Q: The target is a BlaI/MecI/CopY family transcriptional regulator from Eubacteriales: MQQGQELAPVFLLTESVYCDRLKMKKDHPSKGGSTMSVQEPLRLAEGEYRFACLVWDHEPLPSGELVKLAAEALGWKKSTTYTVLKKLCERGVLQNAGGTVTSRVAKQAVQCAESAAVVDKTFGGSLPRFVAAFLSAKPISDAEAAEIRALLDAAHDKEG

The starting design is a 64-residue minibinder: SPEEESKEARAFLMFFFQILIFNREKISEKLYEKTIKLMKRIAERSGSERAMEDYEDFKKELLS

Here is the predicted structure of the unmutated complex.
């Protein structure tokens, strides 16, 4: 584990730590004040992800407008839209309050959960192995290697 | 496989995004911009539409 005061290299600490920070930026800095601290797995099926994107891009919006967007973007029937909306609300991803739809989790939290699962499953949660796999499996140019090295050096504080 | 390559590319994008967002004060403007460009190249080389979408999302947050 690289030393220093690096939060990002220890992002692999957990998806929940990083996801909470992303939620805080979206929902305002209210640590522990959110009753929506749902720790449900945020791994969405492809269609669910695309549907949530419609909400993230247009929220807050009436559920009727969401039906129109889903028909246009996804080809969904009205019944499909309401079924998936209900599911994602029950899972704590979206909220439908009086017919107004909003998200309860940030888009980046979903993206983080997917990435953390890759690192955990494929690399045993090891950041060094994750970085090494990138460098060895997909050759990078000398310029790119220098950029990565400079980034890591900048993130690593000699004096801590 | 293309699906594994897409997932790995997206994980690398998230890794760089986290470093940049949590260490902004330690990273020069020049290195910051270069790293964002590297993230774009990673997404493009993956051939993954989803990786490019993630890149655009992260860039928007990093530049806000």
């Amino acid at each position: 584990m690289q030393q220093g005061q690096e939060l990002a290299p220890v992002f692999l600490l957990t998806e929940s730590v990083y996801c909470d920070r992303l939620k805080m930026k979206k929902d305002h800095p209210s640590k522990g004040g959110s009753t929506m601290s749902v720790q449900e797995p945020l791994r969405l099926a492809e269609g669910e992800y695309r549907f949530a994107c419609l909400v993230w891009d247009h929220e807050p919006l009436p559920s009727g407008e969401l039906v129109k967007l889903a028909a246009e973007a996804l080809g969904w029937k009205k019944s499909t839209t309401y079924t998936v909306l209900k599911k994602l609300c029950e899972r704590g991803v979206l909220q439908n309050a009086g017919g107004t739809v909003t998200s309860r989790v940030a888009k980046q939290a979903v993206q983080c959960a997917e990435s953390a699962a890759v690192v955990d499953k494929t690399f045993g949660g090891s950041l060094p192995r994750f970085v090494a796999a990138f460098l060895s499996a997909k050759p990078i140019s000398d310029a790119e290697a220098a950029e990565i090295r400079a980034l890591l050096d900048a993130a690593h504080d000699k004096e801590g | 496989s293309p699906e594994e390559e897409s997932k790995e590319a997206r994980a690398f994008l998230m890794f760089f995004f986290q470093i940049l967002i949590f260490n902004r004060e330690k990273i020069s403007e020049k290195l910051y911009e270069k790293t964002i460009k590297l993230m774009k190249r990673i997404a493009e080389r993956s051939g993954s539409e989803r990786a490019m979408e993630d890149y655009e999302d992260f860039k928007k947050e990093l530049l806000s």

Where do they meet?

A: The binder's three helices cover a mostly helical site. Helix 1 lies against hydrophobic target residues, including Val118, Phe130, Phe134 and Leu151. Helix 2 follows the target from Glu144 to Leu151, and helix 3 meets a polar patch around its Lys107, Gln111 and Glu114. All structures and outcomes here are computed, not measured. Each step is compared with the reference, the best design so far.

Q: Is there any binding penalty from D57E?

A: Yes, a large predicted one. In helix 3, Asp57 forms a salt bridge with target Lys107 and a hydrogen bond to target Gln111. Glutamate keeps the charge, yet the complex has no reliable pose, so its extra carbon may misplace the carboxylate.

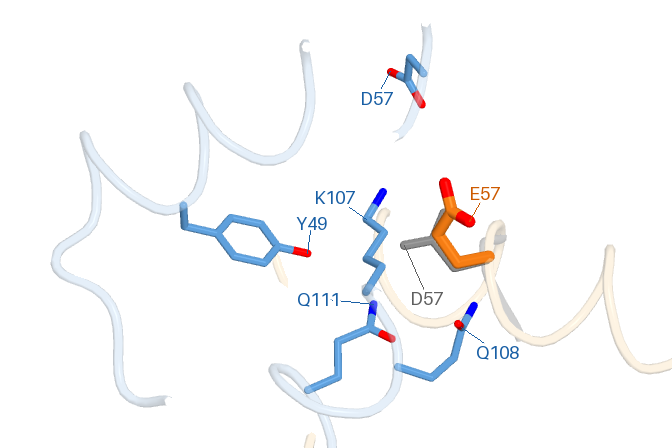
D57E overlaid on the earlier pose, with the old side chain gray, the new one orange, and target residues including Lys107 and Gln111 blue. Throughout, dashed lines are the polar contacts of just the one model drawn; only those that persist from model to model count as bonds in the text.

Q: Does R50E improve binding?

A: No, predicted binding is far worse. The binder's Arg50, in helix 3, rests against target Tyr49 and pairs with target Glu114. The variant cannot be placed with confidence, plausibly because reversing the charge turns attraction into repulsion.

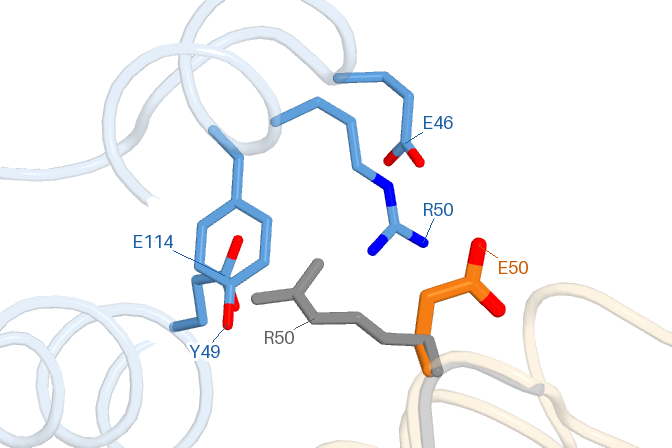
R50E overlaid on the earlier pose, with target Glu46, Tyr49 and Glu114.

Q: What would you anticipate from F17Y+F58Y?

A: A steep decline in predicted binding. Phe17 in helix 1 contacts target Gln108, and Phe58 in helix 3 contacts target Gln111. With a hydroxyl on each ring, the binder's placement becomes uncertain, and neither mutation can be blamed alone.

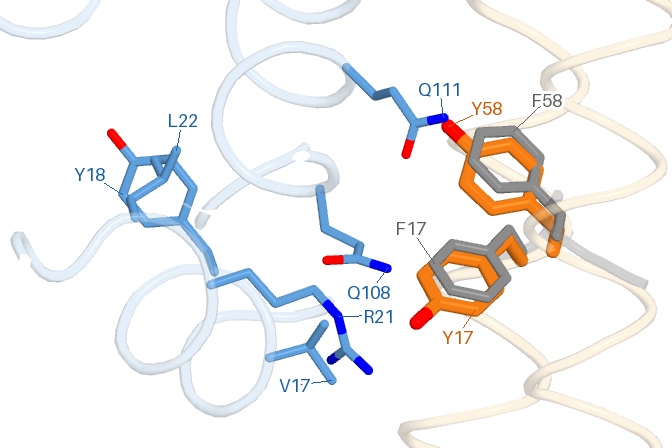
F17Y+F58Y, with target Tyr18, Gln108 and Gln111.

Q: Is the K7W variant a stronger binder than the reference?

A: No, it is predicted to be much weaker. Lys7 in helix 1 lies against target Val118, whereas tryptophan yields no convincing pose. Its rigid rings may not fit where a flexible chain does.

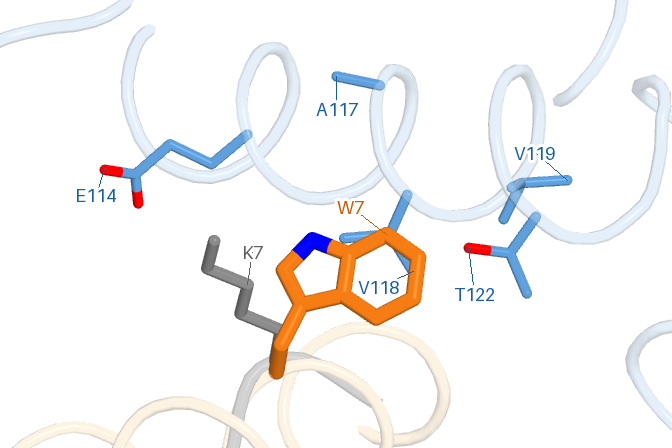
K7W overlaid on the earlier pose, with target Glu114, Val118 and Thr122.

Q: Does I19A carry a binding penalty?

A: Yes, a heavy one is predicted. Ile19 in helix 1 sits against target Leu151, and with alanine no dependable complex emerges. A lone methyl probably leaves a gap in the hydrophobic packing. The starting design remains the reference.

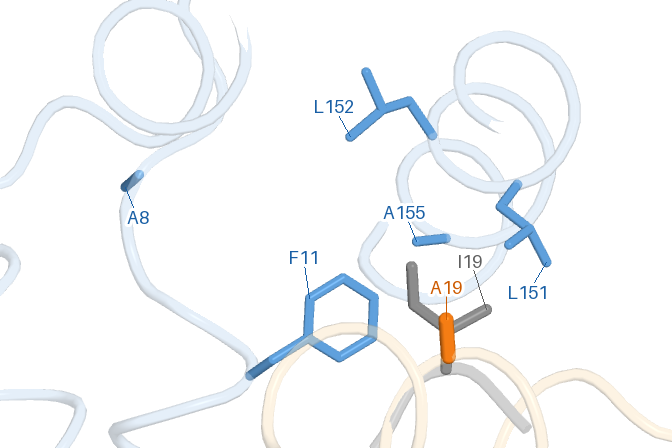
I19A, with target Leu151, Leu152 and Ala155.

Q: Does E8L+R41K improve binding?

A: Yes, predicted binding improves. In helix 1, Glu8 only grazes target Phe123, while Leu8 nestles against both Phe123 and Phe130. In helix 2, Lys41 preserves the salt bridge that Arg41 makes with target Glu144. Replacing a charge with a hydrocarbon beside aromatic rings is a plausible reason, though neither mutation is tested alone. Both carry forward into the new reference.

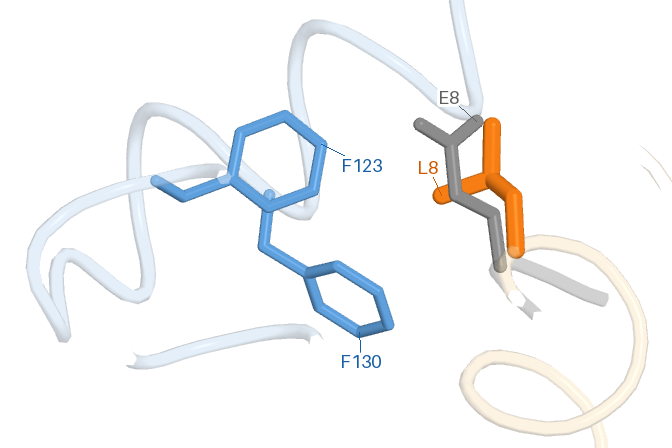
E8L, with target Phe123 and Phe130.

Q: What outcome would you expect from Q18I?

A: A decline in modelled binding. Gln18 in helix 1 brushes target Val10, Phe11, Leu13 and Cys112. Isoleucine makes firmer contact with target Phe11 and Tyr18, but binder Phe15 loses target Val10. The branched side chain may disturb the packing nearby.

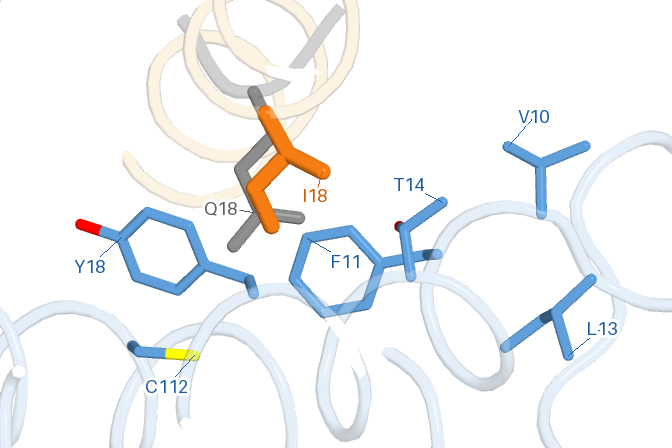
Q18I, with target Val10, Phe11 and Tyr18.

Q: Does L20Q+F58I bind more strongly than the reference?

A: No, more weakly in the prediction. Position 20 in helix 1 hardly reaches target Leu151 with either side chain. Ile58 gives up the contact of Phe58 with target Gln111, although binder Asp54 now leans on that residue. Binder Phe22 also loses target Tyr18 and Arg21. The lost aromatic packing may matter, but the mutations cannot be separated.

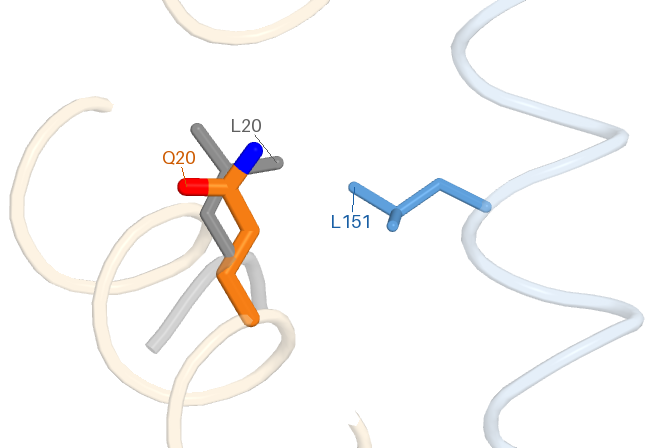
L20Q, with target Leu151.

Q: Is there a binding cost to F17A?

A: Yes, a large computed cost. Phe17 touches target Gln108, while alanine keeps no stable target contact, and binder Phe22 again loses target Tyr18 and Arg21. A large ring here seems to support the neighbouring stretch of helix 1 as well.

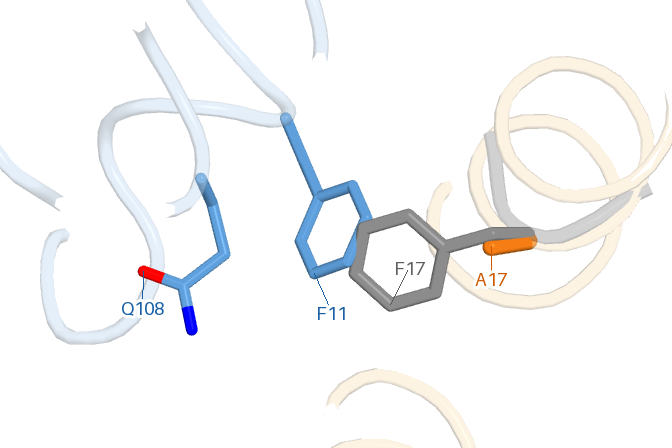
F17A, with target Phe11 and Gln108.

Q: Does F17Y alone improve binding?

A: Yes, according to the prediction, and it joins the reference. Tyr17 keeps target Gln108 and adds target Tyr18, although binder Phe15 loses target Val10. A ring with a polar tip may suit this partly polar surface. The earlier result for F17Y+F58Y may therefore reflect F58Y or the pairing, though that variant also lacks E8L+R41K.

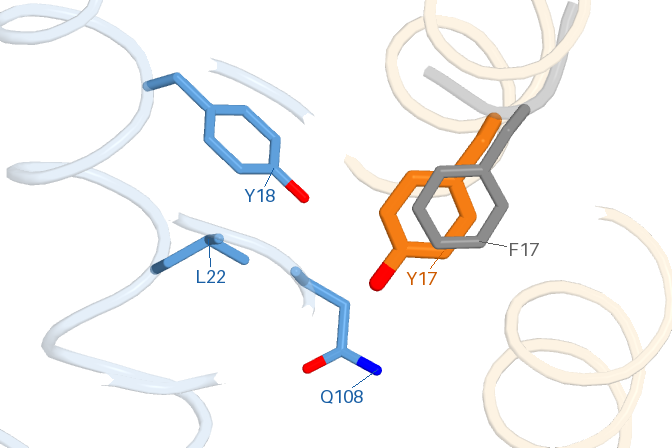
F17Y, with target Tyr18, Leu22 and Gln108.

Q: What would you anticipate from K7V+Y17N?

A: A sharp drop in predicted binding. Val7 settles against target Val118, which Lys7 only skims in this reference. Asn17 hydrogen-bonds to target Gln108 but gives up the ring's packing against it and target Tyr18. Binder Phe58 gains target Gln108, while binder Phe15 loses target Val131. A hydrogen bond may be poor compensation for the ring, though K7V could contribute.

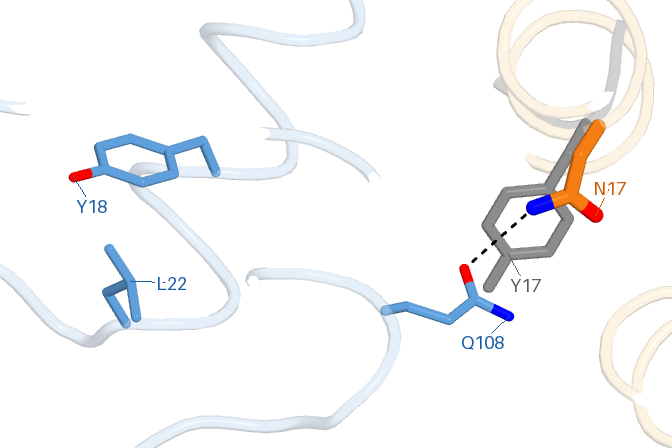
Y17N, with target Tyr18, Leu22 and Gln108.

Q: Is Q18M+I42W a stronger binder than the reference?

A: No, it is modelled as far weaker. Met18 trades glutamine's light contacts for packing against target Glu15 and Tyr18. In helix 2, Trp42 keeps isoleucine's contact with target Phe134 and adds Lys138 and Ile140. Binder Asn23 also gains a hydrogen bond to target Tyr18. These added contacts do not explain the loss.

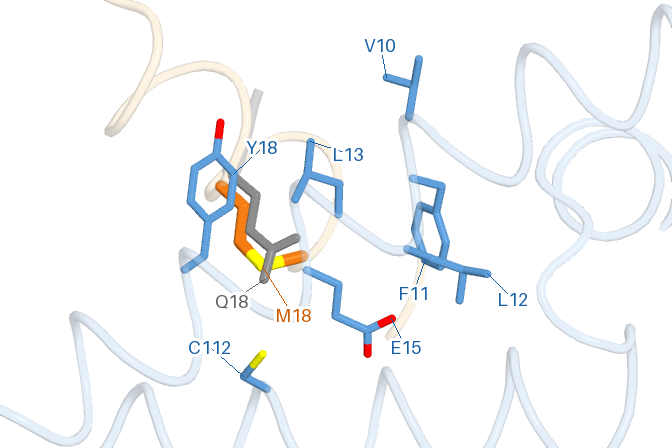
Q18M, with target Phe11, Glu15 and Tyr18.

Q: Any binding penalty from L8M?

A: None is predicted, and no bonus either. Methionine meets target Phe123 and Phe130 just as leucine does, suggesting that this patch accepts either medium-sized hydrophobic side chain. The reference keeps Leu8.

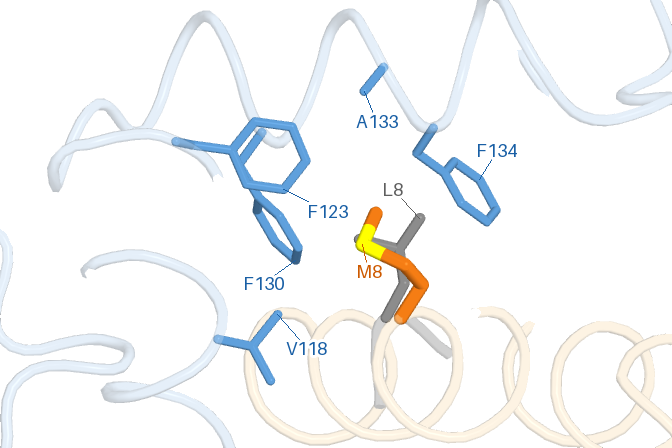
L8M, with target Phe123 and Phe130.

Q: Does E53L+E61I improve binding?

A: No, it worsens predicted binding. Both positions are in helix 3. Glu53 forms a salt bridge with the target's Arg50, whereas leucine finds no lasting partner. Ile61 rests on target Gln108, which Glu61 scarcely reaches, and binder Lys34 gains a salt bridge with target Glu147. The lost charge pair may outweigh these gains, but neither mutation is isolated.

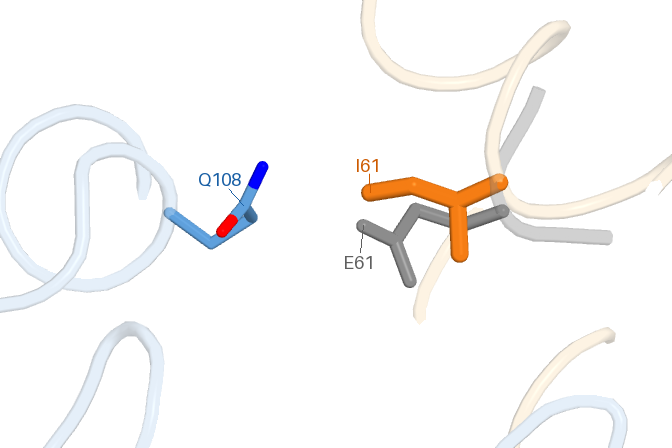
E61I, with target Gln108.

Q: What would you expect from E61G?

A: Essentially no change in computed binding. Glu61 has only a glancing contact with target Gln108, and glycine has no steady one, so this side chain appears to add little to the interface. The reference retains Glu61.

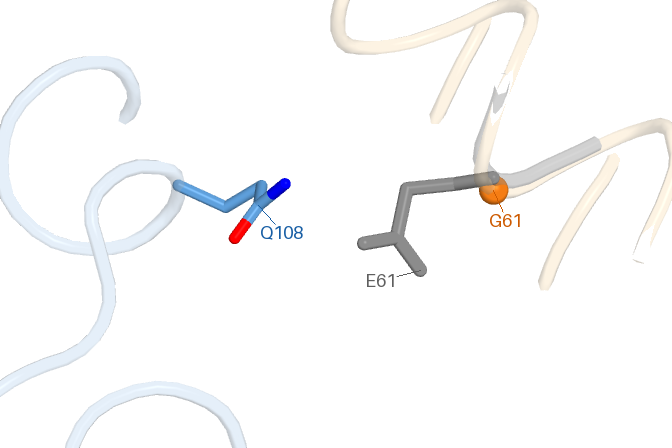
E61G, with target Gln108.

Q: Is the F16L variant a stronger binder than the reference?

A: Yes, it is predicted to be stronger and becomes the reference. Phe16 in helix 1 presses against target Ile148 and Leu151, while leucine only brushes Leu151. Binder Phe12 now reaches target Ile148, and binder Lys26 reaches target Ala155. Meanwhile binder Phe15 loses target Phe130, and binder Lys41 its salt bridge with target Glu144. The smaller side chain may let its neighbours settle better, though the contacts alone leave this open.

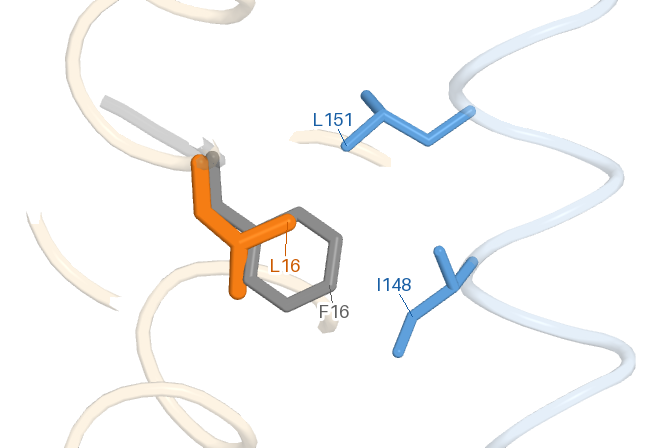
F16L, with target Ile148 and Leu151.

Q: Does Y17N+D57Y bring a binding penalty?

A: Yes, a penalty is predicted. Asn17 again swaps ring packing for a hydrogen bond to target Gln108. Tyr57 lies against target Lys107 and Gln108 but lacks aspartate's salt bridge to Lys107 and hydrogen bond to Gln111. Binder Phe58 gains contact with target Gln108. Either mutation could be responsible, and neither is kept.

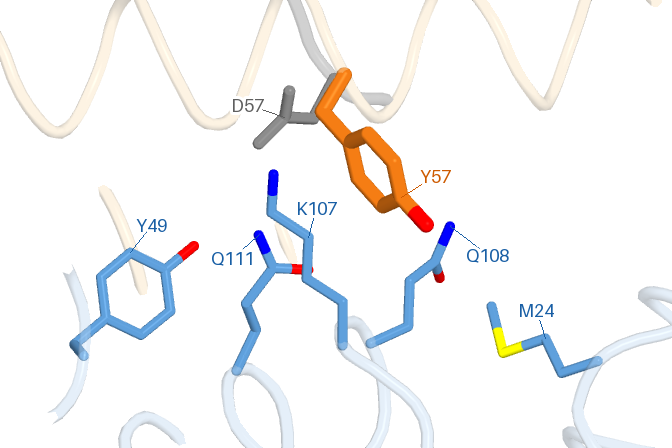
D57Y, with target Lys107, Gln108 and Gln111.

Q: Which design is best overall?

A: The one carrying E8L+F16L+F17Y+R41K, which has a confidently modelled interface and is predicted to bind far better than the start: SPEEESKLARAFLMFLYQILIFNREKISEKLYEKTIKLMKKIAERSGSERAMEDYEDFKKELLS

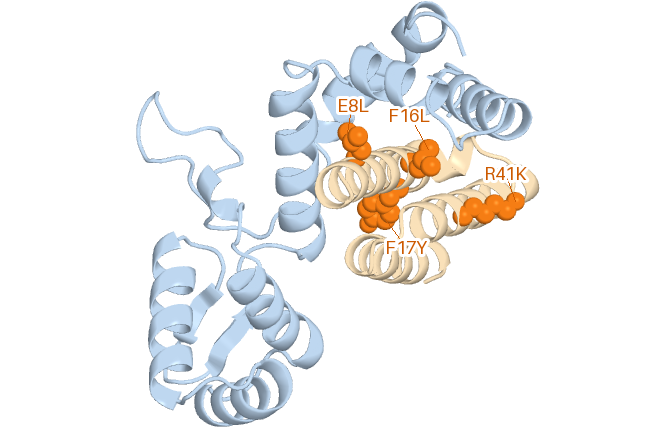
The final complex, with the target pale blue, the binder pale orange and the side chains of E8L+F16L+F17Y+R41K as orange spheres.

Q: What does this target want from a binder?

A: The predictions favor a hydrophobic face on helix 1. Leucine or methionine at position 8 meets target Phe123 and Phe130, Ala11, Phe12, Met14 and Phe15 fill the centre, and Ile19 covers target Leu151. Position 16 does better with leucine than phenylalanine, and position 17, beside target Gln108, prefers an aromatic ring, with tyrosine the best tried. Helix 2 extends the packing through Leu31, Leu38 and Ile42.

On helix 3, they favor matched charges: binder Arg50 with target Glu46 and Glu114, binder Glu53 with target Arg50, and the binder's short Asp57 with target Lys107 and Gln111. Binder Phe58 is best retained beside that glutamine, though it changes only in paired mutations, while position 61 tolerates glycine.

In the binder, the predictions disfavor reversing the charge at 50, lengthening Asp57, cutting 17 or 19 down to alanine, and placing tryptophan at 7. Neither variant with a hydrophobic replacement for Gln18 helps, so added contacts alone are a poor guide to predicted binding.